User: The target is a bacterial type II toxin-antitoxin system toxin of the RelE/ParE family: MKIIYKDTFVERFEKQLKYIAKNNPKSARKLKSELLQRIKSIPENPYLFRKSIYFENDSIRDLVHKGYTIVFRIHENQIELFGFIRFQEKPTD

The starting binder is a nanobody, numbered sequentially rather than by an antibody scheme: QVQLQESGGGLVQPGGSLRLSCAASGSISRFLSVGWYRQPPGKQREWVATIAAGDTTEYADSVKGRFAISRDNAKNTVYLQMNDLKPEDTAVYYCNAEGLLTESWGQGTQVTVSS

A model of the two together, with the target as the first chain:
Amino acid sequence: MKIIYKDTFVERFEKQLKYIAKNNPKSARKLKSELLQRIKSIPENPYLFRKSIYFENDSIRDLVHKGYTIVFRIHENQIELFGFIRFQEKPTD
Amino acid sequence: QVQLQESGGGLVQPGGSLRLSCAASGSISRFLSVGWYRQPPGKQREWVATIAAGDTTEYADSVKGRFAISRDNAKNTVYLQMNDLKPEDTAVYYCNAEGLLTESWGQGTQVTVSS
Repeated sequence: MKIIYKDTFVERFEKQLKYIAKNNPKSARKLKSELLQRIKSIPENPYLFRKSIYFENDSIRDLVHKGYTIVFRIHENQIELFGFIRFQEKPTD
Repeated sequence: QVQLQESGGGLVQPGGSLRLSCAASGSISRFLSVGWYRQPPGKQREWVATIAAGDTTEYADSVKGRFAISRDNAKNTVYLQMNDLKPEDTAVYYCNAEGLLTESWGQGTQVTVSS
């Protein structure tokens, strides 16, 4: 099962990592490593993740980690990451 | 894909100084960090210094106070100022740029500290 990283996810995650790294580069590296590791595990059992609280679509799921939510879509043989949220921001722009 | 090219290596006497440059073929500001690694003769590659967003820097203990990393985003170049060089600093120095999903390495530049 293939993982697709949409620009909306990549740009927001990068922006958050750069923000953290300004004062704490070690914390930024840890968050990056932990989230990417969890993302790589999604294809094993994608439906074990909760149904997204942001969308009315059973194929859209949330990966929650330490106050961050990654929103992804399950479509045939693909996992499409398209949202990245901290606190109560909208999941995509 | 961004290409990295190191320069500024050479032969220098102990106590001397060198400034390494790492020129990128594209924007370095889009990377999460850019850093320097070195491979001493017969040893494994080891981390030296990193510059991250906001120009926050980190150094290996063996080079703290002697080496300074900096960058010029307009020139897409990262620098390593090496002062008070010691024979133990002899190595091939590599530039590394790390993004969220990508990593780039240069081909290396030789630094030799010898009488």

Where do they meet?

Advisor: At a mostly helical site on the toxin. In the binder's CDR1, Ser29 makes a backbone hydrogen bond to target Lys18, and Leu32 packs nearby. CDR2 lies along target Lys18, Lys22, Pro25 and Arg29. In CDR3, Glu98 forms a salt bridge with target Lys32, Leu100 sits in a largely hydrophobic patch, and Leu101 rests on target Tyr5. All structures and binding effects here are computed, and would need confirming by experiment.

User: What does the swap F31K do?

Advisor: Binder Phe31, in CDR1, only grazes target Lys18. With lysine there, the design is expected to be a much weaker binder. No reliable bound arrangement emerges, and so light a contact doesn't explain the loss. The ring may support the loop's shape.

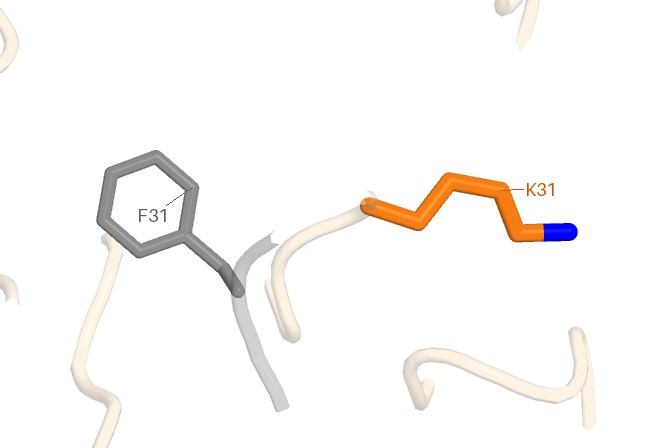
F31K is laid onto the earlier pose, old side chain gray and new orange; target residues, blue in close-ups, are too distant to appear here. These views use one predicted model apiece and draw its polar contacts as dashes; some don't hold up in repeat predictions, and the text doesn't count them.

User: What about R30L+A52Y?

Advisor: Arg30 in CDR1 brushes target Lys18, and Ala52 in CDR2 brushes target Ala21. This design is expected to be a stronger binder, and it becomes the parent sequence, the one further swaps build on. Leu30 makes a backbone hydrogen bond to target Lys18, while Tyr52 covers target Ala21 and Pro25 and hydrogen-bonds to Arg29. Tyrosine plausibly fills unused space, though this design alone can't divide the credit.

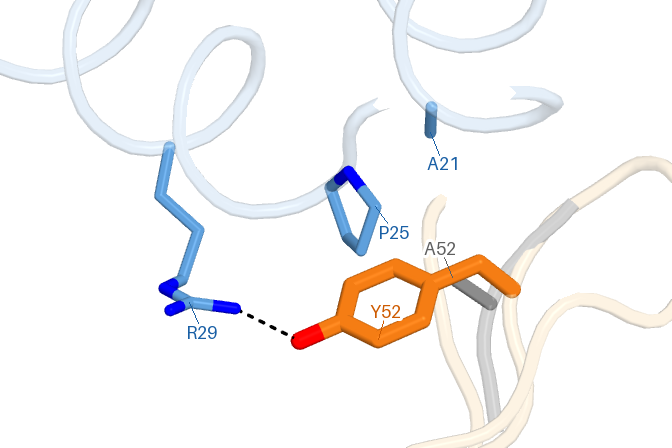
A52Y is shown with target Ala21, Pro25 and Arg29.

User: How does E58W fare?

Advisor: Glu58 in CDR2 lies against target Pro25 and forms a salt bridge with Arg29. A much weaker binder is expected from this swap. The nanobody can no longer be placed with confidence, perhaps because tryptophan removes the charge pairing and adds bulk.

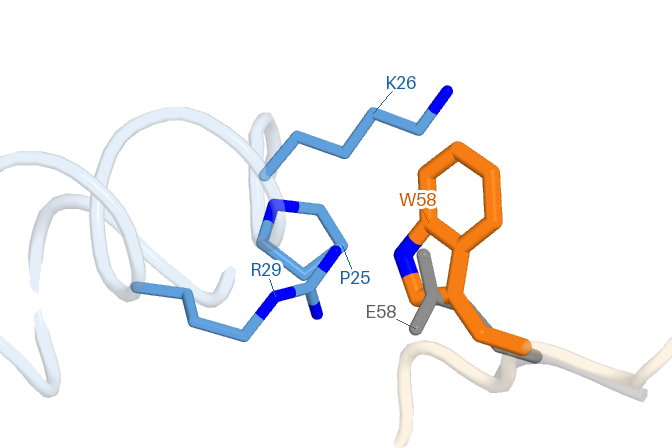
E58W appears beside target Pro25, Lys26 and Arg29.

User: And Y52Q?

Advisor: Binder Tyr52 contacts target Ala21 and Pro25 and hydrogen-bonds to Arg29. The glutamine version is expected to be a weaker binder. It keeps the packing but loses the hydrogen bond, suggesting that tyrosine's long, rigid side chain holds a polar group where the arginine can use it.

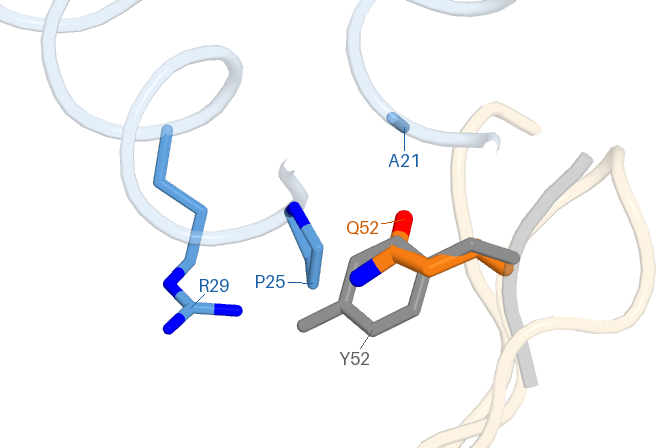
Y52Q is drawn with target Ala21, Pro25 and Arg29.

User: What happens with L32I+Y52L?

Advisor: Binder Leu32 nestles among target Glu14, Leu17, Lys18 and Lys32, while Tyr52 spans target Ala21, Pro25 and Arg29. The result is expected to be a much weaker binder, with no dependable pose. Isoleucine branches closer to the backbone and may fit poorly, and leucine lacks tyrosine's hydroxyl. Either or both could be responsible.

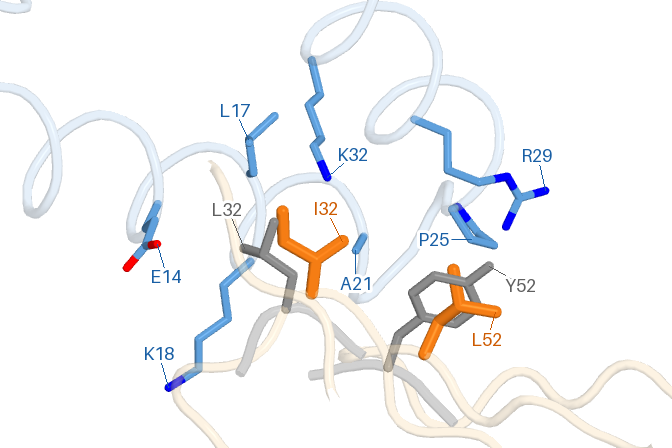
L32I+Y52L is shown among target Glu14, Leu17, Lys18, Ala21, Pro25, Arg29 and Lys32.

User: What does E58D do?

Advisor: It shortens the binder's acidic side chain that meets target Pro25 and Arg29. This design is expected to be a far weaker binder. Asp58 has no lasting target contact, and binder Tyr52 trades its packing on target Ala21 for packing on Arg29. Negative charge apparently needs glutamate's reach to be useful here.

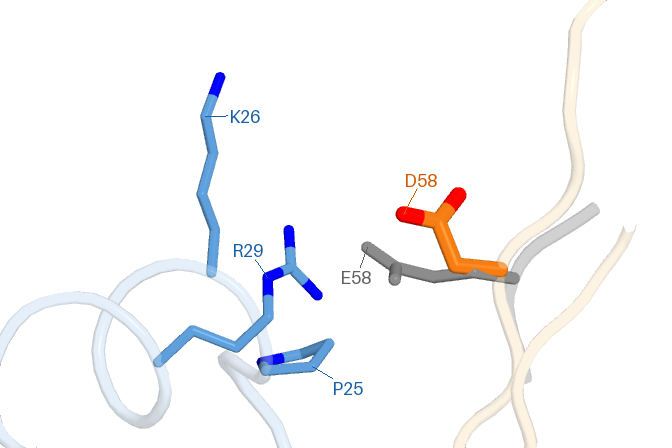
E58D is pictured near target Pro25, Lys26 and Arg29.

User: How about L30P?

Advisor: Binder Leu30 has a backbone hydrogen bond to target Lys18. With proline, the design is expected to be about as strong a binder as the parent sequence, which keeps leucine. The bond survives, so the backbone may matter more here than the exact side chain.

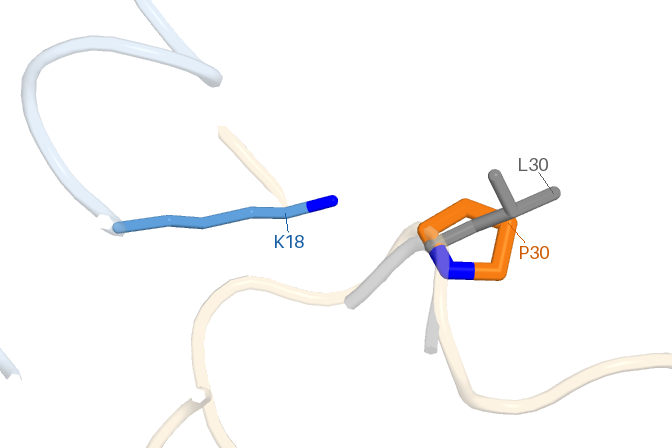
L30P is shown with target Lys18.

User: What comes of T50R?

Advisor: Thr50 in CDR2 has no consistent contact with the target. The arginine design is expected to be a stronger binder and takes over as the parent sequence. Arg50 makes no consistent contact either, so the contacts leave this gain unexplained.

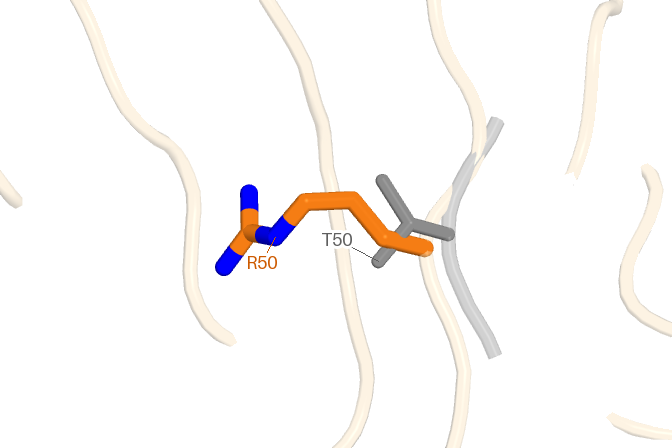
T50R is shown with no target residue close enough to draw.

User: And T56W?

Advisor: Thr56 in CDR2 hydrogen-bonds to the backbone of target Lys22 and leans on Pro25. Tryptophan is expected to make this a much weaker binder. No trustworthy pose is found. A small hydroxyl-bearing residue probably suits this close approach to the target backbone better than a large ring does.

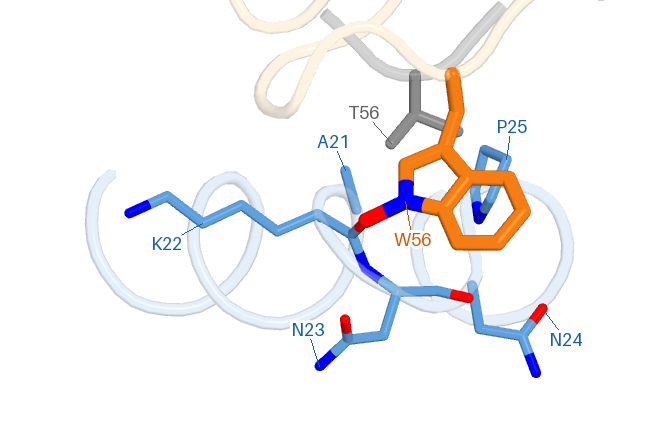
T56W appears with target Ala21, Lys22, Asn23, Asn24 and Pro25.

User: What does G99R do?

Advisor: Gly99 in CDR3 makes a backbone hydrogen bond to target Lys32. This design is expected to be a much stronger binder, and it is the new parent sequence. Arg99 keeps that bond and adds a salt bridge to target Glu14. Binder Leu100 also gains a backbone hydrogen bond to that glutamate, and binder Ala53 now touches target Lys22. The likely reason is that arginine pairs with an available negative charge on an otherwise rather basic surface.

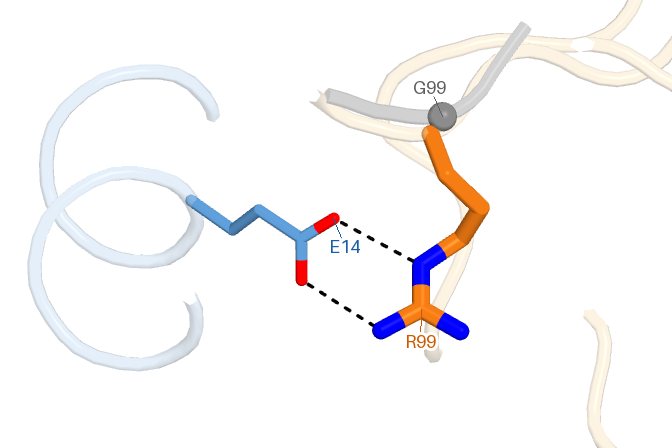
G99R is drawn with target Glu14.

User: What about L32N?

Advisor: Binder Leu32 packs against target Glu14, Leu17, Lys18 and Lys32. With asparagine, a much weaker binder is expected. Asn32 only skims target Glu14, Leu17 and Lys18, and binder Ala53 loses target Lys22. Long charged side chains have nonpolar stems, so this patch probably favors a hydrophobic partner over a small amide.

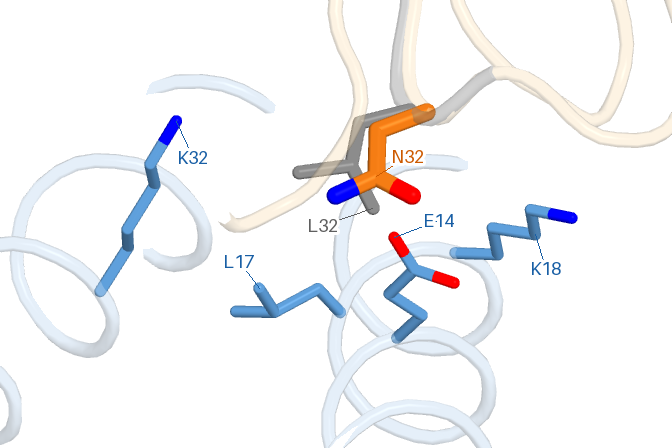
L32N is shown amid target Glu14, Leu17, Lys18 and Lys32.

User: How does G54E+R99H turn out?

Advisor: Gly54 in CDR2 hardly reaches target Lys22, while binder Arg99 bonds to target Glu14 and Lys32. The combination is expected to be a weaker binder. Glu54 packs against target Lys22, and His99 keeps the backbone bond but lacks the salt bridge. Binder Leu30 loses its bond to target Lys18, and binder Ala53 and Leu100 lose target Lys22 and Leu36, respectively. Shorter, mostly neutral histidine is a plausible cause, but its effect isn't isolated.

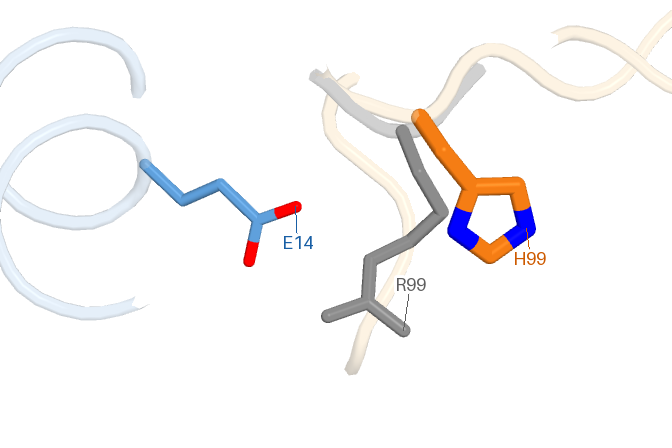
R99H is pictured with target Glu14.

User: And F31W+E58V?

Advisor: Binder Phe31 lightly touches target Lys18, and binder Glu58 engages target Pro25 and Arg29. This design is expected to be a weaker binder than the parent sequence. Trp31 stays marginal, Val58 merely grazes the proline, and binder Ala53 loses target Lys22. The missing salt bridge may explain the drop, although the tryptophan could contribute in either direction.

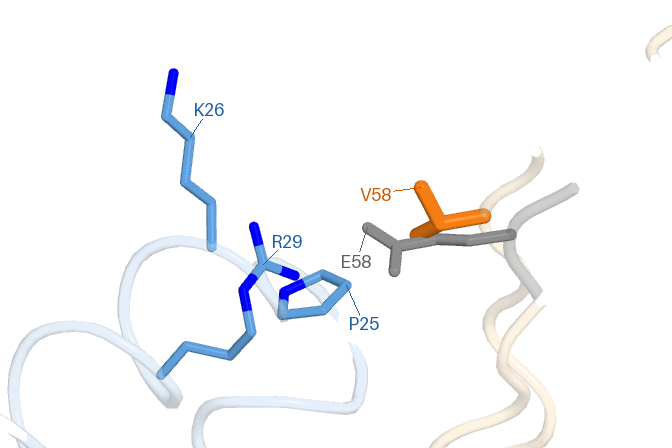
E58V is shown beside target Pro25, Lys26 and Arg29.

User: What happens with L32W?

Advisor: It enlarges the binder residue lying among target Glu14, Leu17, Lys18 and Lys32. The expected result is a weaker binder. Trp32 keeps target Leu17 and Lys32 but exchanges Glu14 and Lys18 for Arg29. That arginine leaves binder Glu58, bonds with binder Ser33 and Glu98, and sits near the like charge of binder Arg50. Binder Leu30 loses its bond to target Lys18, and binder Ala53 its contact with target Lys22. The ring seems to force a rearrangement that costs more than it returns.

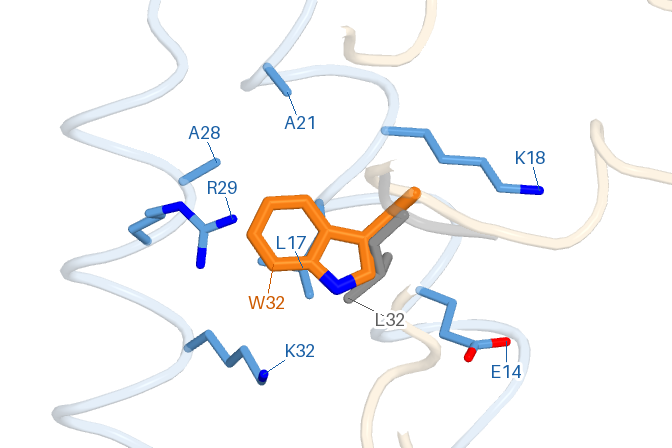
L32W appears with target Glu14, Leu17, Lys18, Ala21, Ala28, Arg29 and Lys32.

User: What about E58Y+L100I?

Advisor: Binder Glu58 meets target Pro25 and Arg29. Leu100 in CDR3 contacts target Val10, Phe13, Glu14, Lys32 and Leu36, with a backbone hydrogen bond to Glu14. Together the swaps are expected to give a much weaker binder. Tyr58 lies on target Pro25 and Lys26 without a salt bridge, and Ile100 touches only target Phe13, Glu14 and Leu17, without the backbone bond. Binder Leu32, Tyr52 and Ala53 lose target Glu14, Ala21 and Lys22, respectively. Lost charge pairing and a poorer hydrophobic fit may both matter.

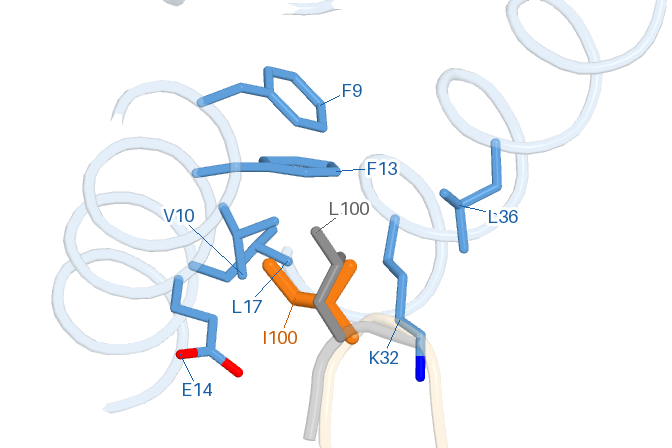
L100I is drawn among target Phe9, Val10, Phe13, Glu14, Leu17, Lys32 and Leu36.

User: How does A53V fare?

Advisor: Ala53 in CDR2 sits against target Lys18 and Lys22. The valine design is expected to be a weaker binder. It retains only the Lys18 contact, perhaps because a branched side chain can't tuck as closely against both lysines.

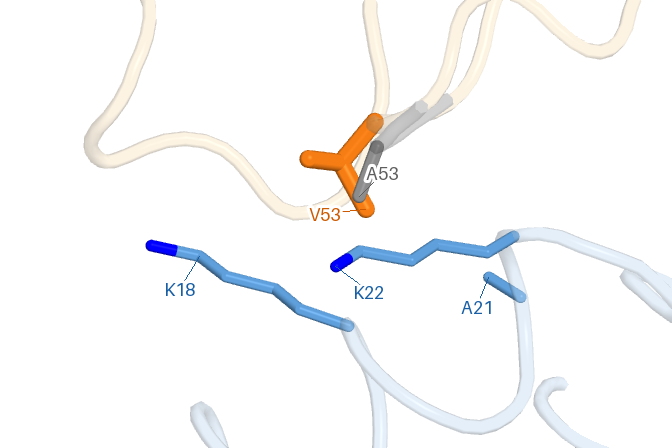
A53V is shown with target Lys18, Ala21 and Lys22.

User: Which design comes out best overall?

Advisor: The one carrying R30L+T50R+A52Y+G99R. It is expected to be a much stronger binder than the starting nanobody, and its interface is predicted with confidence.

Its sequence is: QVQLQESGGGLVQPGGSLRLSCAASGSISLFLSVGWYRQPPGKQREWVARIYAGDTTEYADSVKGRFAISRDNAKNTVYLQMNDLKPEDTAVYYCNAERLLTESWGQGTQVTVSS

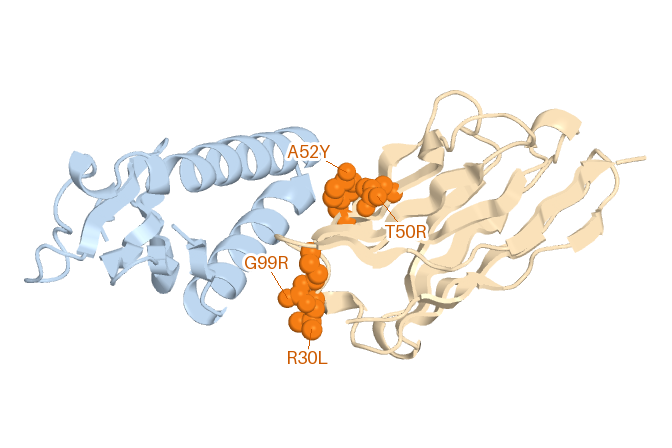
The whole final complex has the target in pale blue and the binder in pale orange, with side chains that differ from the start as orange spheres.

User: So what does this target want from a binder?

Advisor: The predictions favor closely fitted hydrophobic packing flanked by charge pairs. Leucine suits binder position 32, against target Leu17 and its charged neighbors, and position 100, against target Val10, Phe13 and Leu36. Long charged side chains supply the salt bridges: binder Arg99 to target Glu14, and binder Glu58 to target Arg29. Binder Glu98 and Leu101 also contact the target, though no swap tests them.

In CDR2, the predictions prefer tyrosine at 52 for both packing and hydrogen bonding, and small residues at 53 and 56, namely alanine and threonine. They also favor binder Arg50 and Phe31 for reasons the contacts don't reveal, while position 30 accepts leucine or proline.

They argue against tryptophan at binder positions 32, 56 and 58, asparagine at 32, lysine at 31, valine at 53, and shortening or neutralizing Glu58.